Designing a nanobody against ribosomal protein L7A

This site asks a binder to cover exposed nonpolar side chains while accommodating the charged and polar groups around them. The target is large subunit ribosomal protein L7A from a Clostridiales bacterium. All structures and binding outcomes here are computed, and none comes from a measurement.

Target sequence: MEMLKTAGSRKVVGTKQVIRALKAGTVSKVYVCSDADTFIYQQVVRAAEEAGILCVRAASMKELGMICGVDVPTAAAGLLKA

Starting nanobody: QVQLQESGGGLVQAGGSLRLSCAASGSLSDDNIMGWYRQAPGKEREFVAAIDWGGIEDYADSVKGRFTISRDNAKNTVYLQMNSLKPEDTAVYYCAVVELGIGDQFYWGQGTQVTVSS

Predicted starting complex, target first:
Amino acid sequence: MEMLKTAGSRKVVGTKQVIRALKAGTVSKVYVCSDADTFIYQQVVRAAEEAGILCVRAASMKELGMICGVDVPTAAAGLLKA
Amino acid sequence: QVQLQESGGGLVQAGGSLRLSCAASGSLSDDNIMGWYRQAPGKEREFVAAIDWGGIEDYADSVKGRFTISRDNAKNTVYLQMNSLKPEDTAVYYCAVVELGIGDQFYWGQGTQVTVSS
């Protein structure tokens, strides 16, 4: 998660943005929280598999939200391609 | 602000089929995941199947190959075709819809009983 901390605007935050970016091919890596609801978790994993993108488990939605600079628990985030 | 109406549950013999429907009404953004959870007496609610707005499907291992999820985006309706039903499929089936955003918003149906007799 070090790259998320330093990504600035080169990231997408939230399940909607991550899935849209995976389908658009604009992310190089995604993170999904193990404490996310199964609906969310599995859909992010499936979208990442279809895109051929590495999907890394993060420990908690609260922590991912804080790292991404948002004030809500966050199930997923992604790094935009250079 | 989103209401879910489930239908299609009932009593069926093992090996039989049922089709569940769930219609979402109210203001719902296009980016949503629809699907089904189930809960048997004395057990935790478990994931059954989900489908996103673009048609990406996911299934619990216990139902893979027997259940098929689909959706009609024009009607905001999700369907679960349940084939080759087993007594262990007996549960209350809950429709669920997640409105996606930075934080995600869940909506739940009241549940429909599915009972599979041996």

Numbering runs sequentially along each chain, without an antibody scheme. The nanobody's binding loops (CDR1, CDR2 and CDR3) and part of its framework face a target helix carrying Phe39, Ile40, Gln42, Gln43 and Arg46, another carrying Thr15 and Lys16, and a loop around Val72. Every edit is in the binder. Each mutant is made from and compared with the current lead, initially the starting nanobody.

1. What do Asp31Thr in CDR1 and Ile102Val in CDR3 do together? Result: They are predicted to be tolerated, and the lead stays. Thr31 still rests against target Lys16 but gives up the salt bridges to target Lys16 and Arg20. Val102 packs against target Val70 and Val72, whereas isoleucine only grazes the surface. These changes may offset each other, or both may matter little.

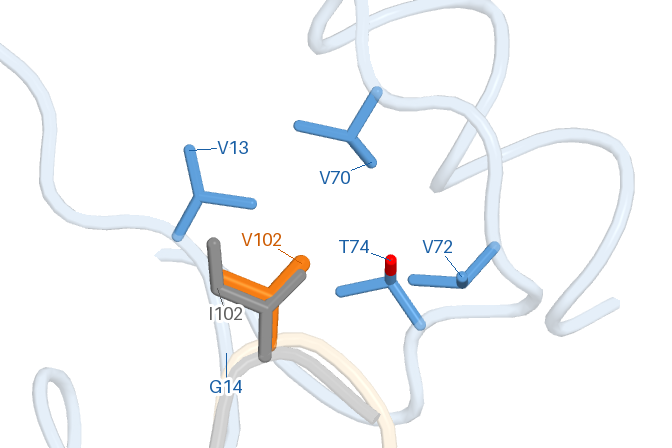
Ile102Val near target Val70 and Val72, with the old side chain gray, the new one orange and target residues blue. In every panel, a dashed line is a polar contact in that particular model; the text counts only contacts that most of the models share.

2. How does Asp31Tyr fare with Asp104Met in CDR3? Result: Predicted affinity is lower. In the lead, Asp31 pairs with target Lys16 and Arg20, while Asp104 hydrogen-bonds to target Thr15 and touches target Ile40. Removing both carboxylates plausibly costs those polar interactions, but the mutant cannot be placed reliably, so its contacts are unknown.

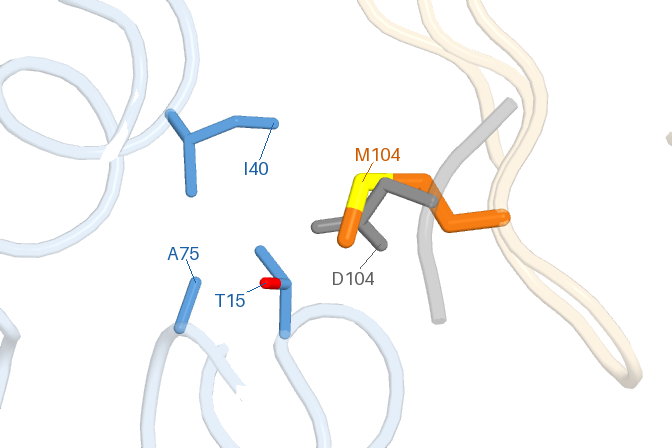
Asp104Met, overlaid on the lead's pose, near target Thr15, Ile40 and Ala75.

3. What follows from Ala50Arg in CDR2 with Leu100Ile and Gly101His in CDR3? Result: A predicted loss. Beforehand, Ala50 sits against target Phe39, Leu100 meets target Thr15 and Lys16, and Gly101 brushes that lysine. A long, charged arginine may fit poorly where a methyl group meets an aromatic ring, though the new pose is uncertain and no edit is isolated.

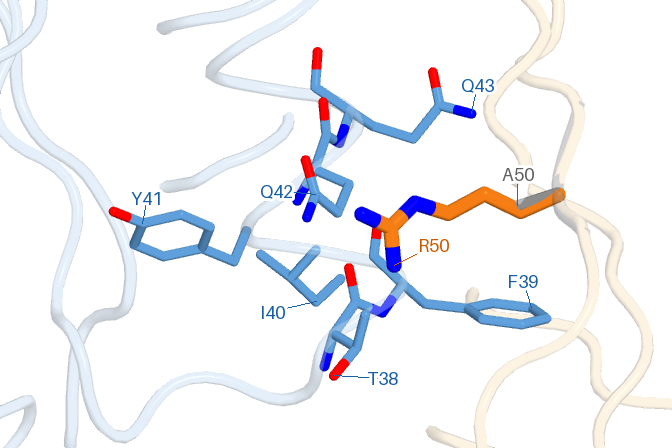
Ala50Arg, overlaid on the lead's pose, beside target Phe39 and its neighbors.

4. What is the effect of Asp58His in CDR2? Result: It is predicted to be harmless, and the lead is unchanged. His58 keeps contact with target Gln42 but loses the packing and salt bridge with target Arg46. Binder Asp52 also loses its salt bridge to target Lys23. These charge pairs appear dispensable here, perhaps because water competes for them.

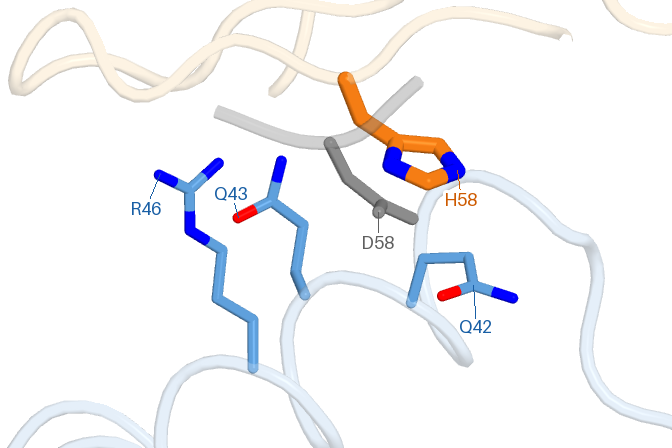
Asp58His with target Gln42, Gln43 and Arg46.

5. How do Gly35Ser in CDR1 and Phe106Gly in CDR3 affect the design? Result: This mutant is expected to be a weaker binder. The lead's Phe106 lies against target Asp37, Phe39 and Ile40, and Gly35 just reaches target Phe39. Deleting the ring probably removes useful packing, and serine could add crowding, but there is no dependable pose to check either idea.

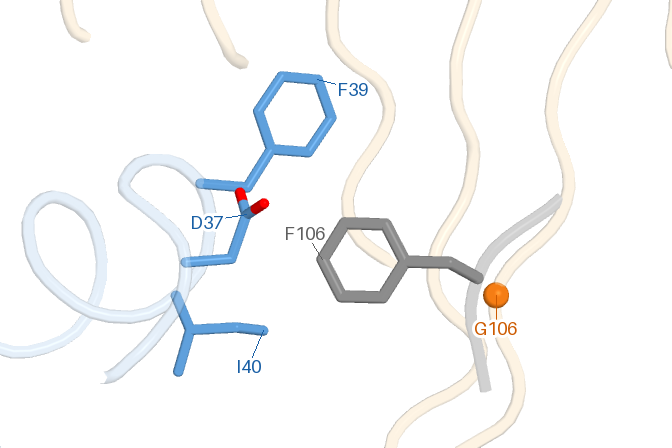
Phe106Gly, overlaid on the lead's pose, with target Asp37, Phe39 and Ile40.

6. What happens with Ile33Ser in CDR1? Result: A large predicted gain, and this mutant becomes the current lead. Isoleucine touches target Phe39 and Gln43, while serine touches only the former. Elsewhere, binder Ile102 gains a backbone hydrogen bond to target Thr74, binder Tyr37 trades its contacts with target Phe39 for packing against target Asp37, and binder Asp31 loses its salt bridge to target Arg20. The smaller side chain may let the whole interface settle more favorably.

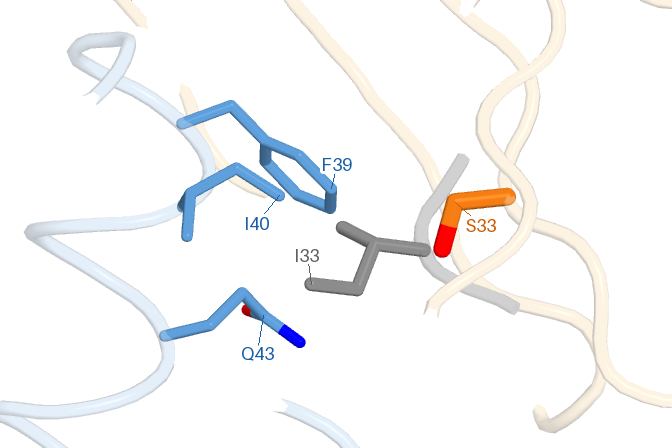
Ile33Ser with target Phe39, Ile40 and Gln43.

7. What comes of combining Ser33Phe, Gly101Asn and Ile102Val? Result: The combination is predicted to be very damaging. Phe33 still meets target Phe39. Asn101 keeps the backbone hydrogen bond with target Thr15 and adds a bond to target Gln17. Val102 packs against target Val70 and Val72 but lacks the backbone bond to target Thr74. Renewed bulk at binder position 33 is a plausible cause, although its effect is not separated from the others.

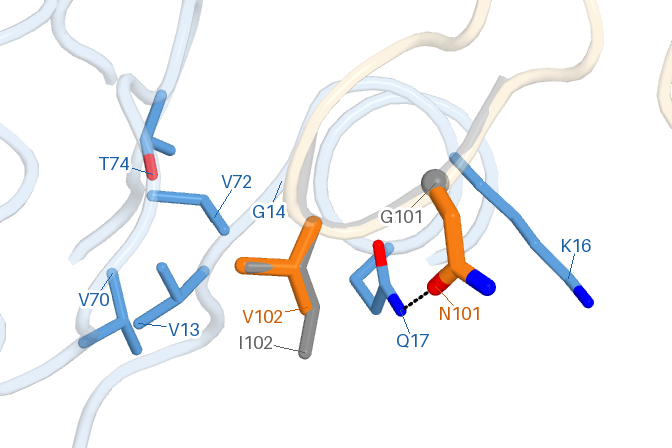
Ile102Val and Gly101Asn near target Gln17, Val70, Val72 and Thr74.

8. How does Asp58Phe fare with Gly103Tyr in CDR3? Result: Predicted affinity is higher, and both edits enter the current lead. Phe58 gives up the salt bridge to target Arg46 but spreads across target Phe39, Gln42, Gln43 and Arg46. Tyr103 packs against target Val72 and Pro73, which glycine hardly reaches. The backbone of binder Tyr59 also gains a hydrogen bond to target Gln42. Either ring could help by burying more surface.

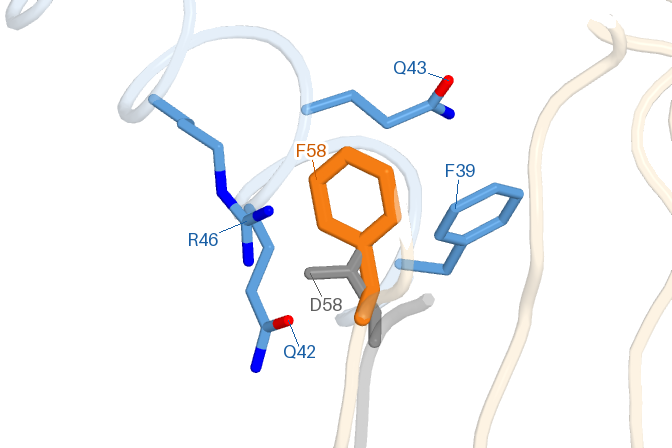
Asp58Phe with target Phe39, Gln42, Gln43 and Arg46.

9. What do Ser33Ile, Glu57Ser in CDR2 and Tyr103Phe do? Result: A large predicted loss. Ile33 again reaches target Gln43, the pose shifts, and binder Phe58 loses contact with target Phe39 and Gln43. Ser57 preserves the backbone bond to target Arg46, while Phe103 keeps target Val72 but loses target Pro73. Given mutant 6, crowding by isoleucine is the likeliest explanation, though the other edits may contribute.

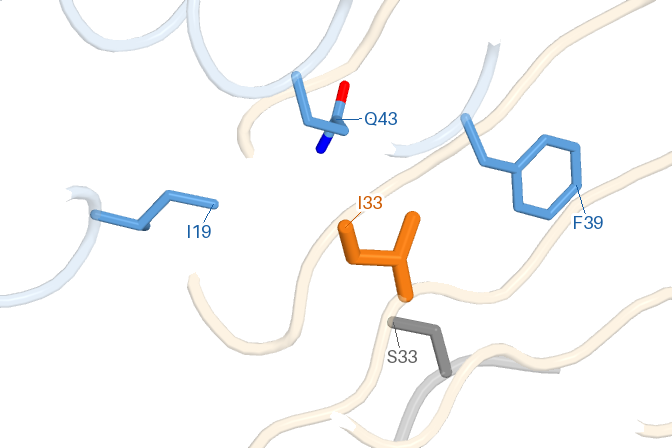
Ser33Ile with target Ile19, Phe39 and Gln43.

10. What follows from Ile56Glu in CDR2 with Val98Ile and Leu100Pro in CDR3? Result: The set is predicted to be advantageous and joins the current lead. Glu56 replaces packing against target Arg46 with a salt bridge, despite lying near the like-charged target Glu50. Ile98 stays on target Phe39, and Pro100 keeps target Lys16 while leaving target Thr15. Binder Asp52 gains a hydrogen bond to target Gln43, and binder Trp53 reaches target Ile19. Charge pairing or a stiffer loop could explain the gain.

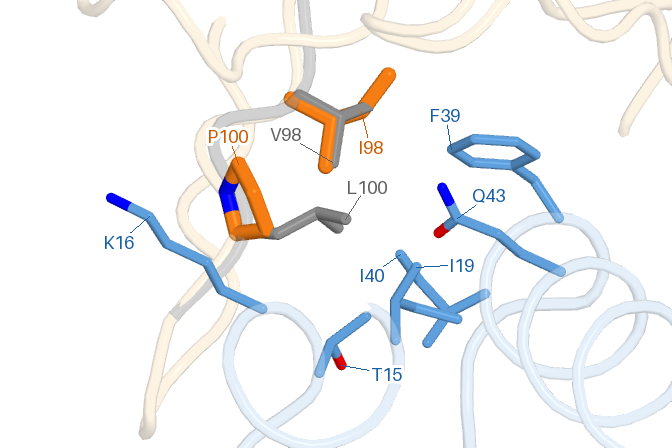
Leu100Pro and Val98Ile near target Thr15, Lys16, Phe39 and Ile40.

11. How does the design respond to Gly54Ser in CDR2 with Tyr103Arg? Result: Predicted affinity is about the same, so neither edit is kept. Ser54 only brushes target Lys23, where glycine has no steady contact. Arg103 lies against target Val72 and Pro73 as tyrosine does, perhaps using its hydrocarbon stem. Binder Asp52 loses its bond to target Gln43 without evident cost.

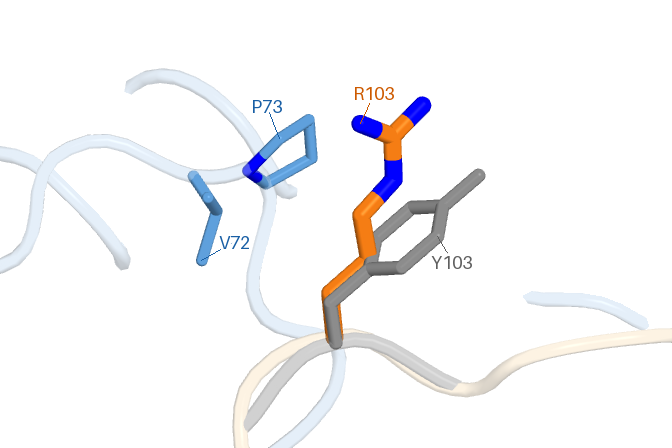
Tyr103Arg with target Val72 and Pro73.

12. What does Phe58Asp do alone? Result: It is predicted to be very harmful. Aspartate still touches target Phe39, hydrogen-bonds to target Gln42 and restores the salt bridge to target Arg46, but the ring's broad packing is gone. Binder Asp52 and Trp53 lose contacts too. This reversal isolates the value of Phe58 and suggests that a broad nonpolar face suits this stretch of helix better than a charge pair.

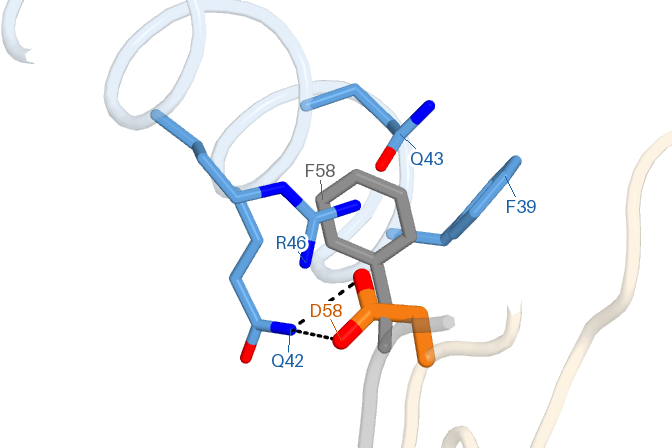
Phe58Asp with target Phe39, Gln42, Gln43 and Arg46.

13. What is the effect of Ile98Asp, Ile102Val and Phe106Leu, all in CDR3? Result: The mutant is expected to be a much weaker binder. In the lead, Ile98 meets target Phe39, Ile102 meets target Val13, Val70 and Val72, and Phe106 meets target Asp37 and Ile40. Burying a carboxylate against the target's aromatic ring would probably be costly, but without a reliable pose the cause remains open.

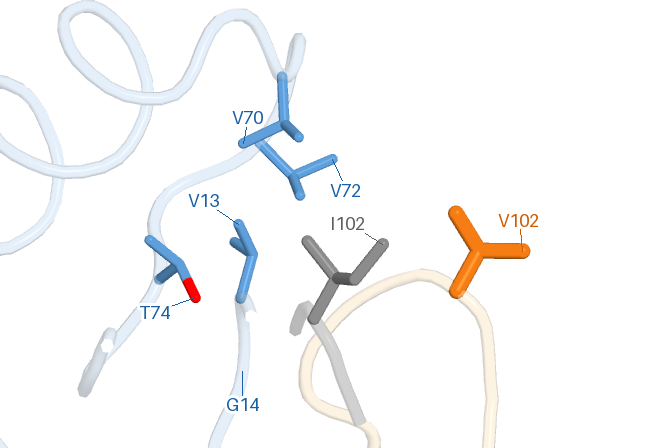
Ile102Val, overlaid on the lead's pose, near target Val13, Val70, Val72 and Thr74.

14. How does Asp52Thr in CDR2 fare? Result: It is predicted to be tolerated, and the lead stands. Threonine loses the hydrogen bond to target Gln43 and only skims that residue and target Phe39. Binder Trp53 also loses its packing against target Ile19 and Gln43. These contacts therefore seem to contribute little.

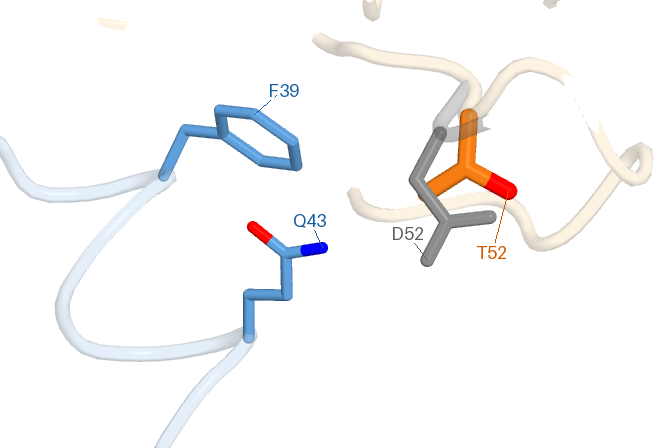
Asp52Thr with target Phe39 and Gln43.

15. What happens when Glu57Gly accompanies Tyr103Gln? Result: No clear change is predicted, and neither edit is carried forward. Gly57 retains the hydrogen bond to target Arg46, which uses the binder's backbone and needs no side chain. Gln103 holds target Val72 but loses target Pro73, suggesting that a ring is optional here.

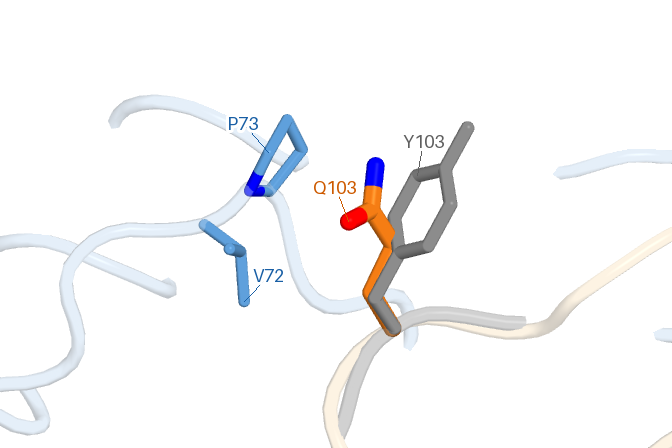
Tyr103Gln with target Val72 and Pro73.

16. What does Tyr103Arg do by itself? Result: The edit is predicted to be harmless, and the lead keeps tyrosine. Packing against target Val72 and Pro73 persists, while binder Asp52 and Trp53 lose contact with target Gln43. As mutant 11 suggests, this position seems to accept quite different long side chains.

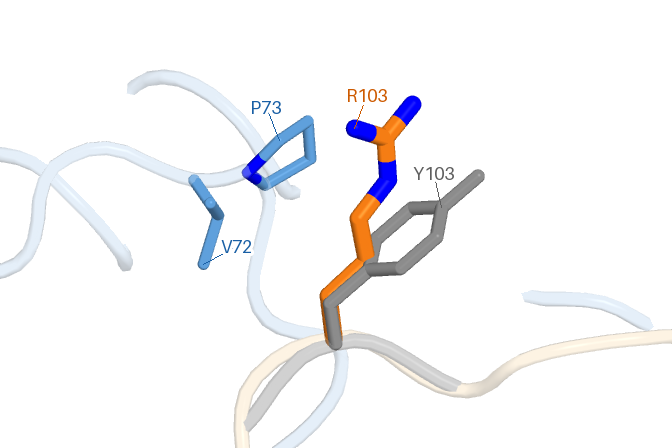
Tyr103Arg beside target Val72 and Pro73.

17. What comes of Asp52Glu, Gly101Pro and Ile102Pro? Result: Predicted affinity is far lower. Glu52 keeps the bond to target Gln43. Pro101, however, loses the backbone bond with target Thr15, and Pro102 loses both the backbone bond to target Thr74 and the packing against target Val13, Val70 and Val72. Proline lacks an amide hydrogen and restricts backbone shape, so the pair probably keeps this loop from fitting the target.

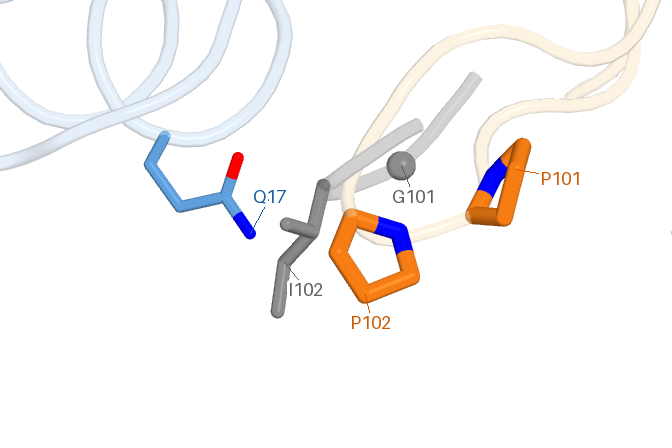
Ile102Pro and Gly101Pro near target Gln17, with the earlier binder overlaid on the new pose.

18. How do Ile98Leu, Tyr103Arg and Asp104Asn fare together? Result: A large predicted loss. Leu98 keeps target Phe39 and adds target Ile40, Arg103 touches only target Val72, and Asn104 preserves the contacts with target Thr15 and Ile40. These local changes explain little, but binder Ile102 loses its packing against target Val72 and its backbone bond to target Thr74. Since Tyr103Arg alone is tolerated, suspicion falls on the other edits or on the combination.

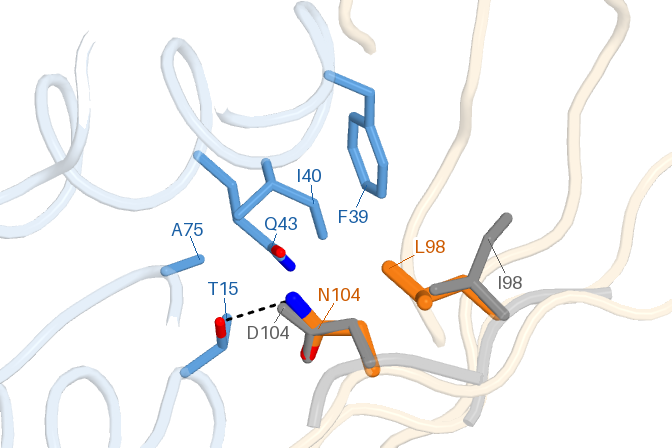
Asp104Asn and Ile98Leu near target Thr15, Phe39 and Ile40.

The best design overall is mutant 10, which carries Ile33Ser, Ile56Glu, Asp58Phe, Val98Ile, Leu100Pro and Gly103Tyr. Its interface is modelled with confidence, and it is expected to be a much stronger binder than the starting nanobody.

Final sequence: QVQLQESGGGLVQAGGSLRLSCAASGSLSDDNSMGWYRQAPGKEREFVAAIDWGGEEFYADSVKGRFTISRDNAKNTVYLQMNSLKPEDTAVYYCAVIEPGIYDQFYWGQGTQVTVSS

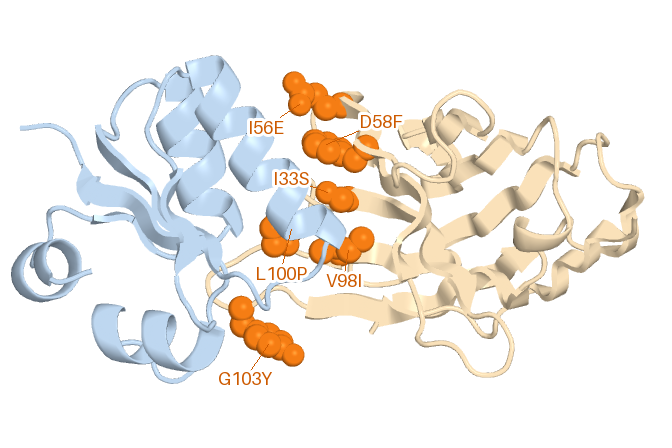
The whole final complex, with the target pale blue, the binder pale orange and side chains that differ from the start as orange spheres.

The predictions favor a binder that surrounds target Phe39 and its helix without crowding them. The clearest evidence, from single edits, supports a small serine at binder position 33 and a broad phenylalanine ring at 58. Binder Phe47, Ala50, Ile98 and Phe106 complete the nonpolar surface, and Glu56 pairs with target Arg46, although their individual contributions are not isolated.

In CDR3, the predictions favor keeping the backbone bonds from Gly101 to target Thr15 and from Ile102 to target Thr74, with a branched nonpolar side chain at 102 against the target's valines and Asp104 beside target Thr15. Binder positions 52, 54, 57 and 103 appear more permissive. The predictions argue against bulk at 33 and a return to aspartate at 58. On the less direct evidence of combined edits, they also discourage arginine at 50, a charge at 98, prolines at 101 and 102, replacing Asp104, and removing the ring at 106.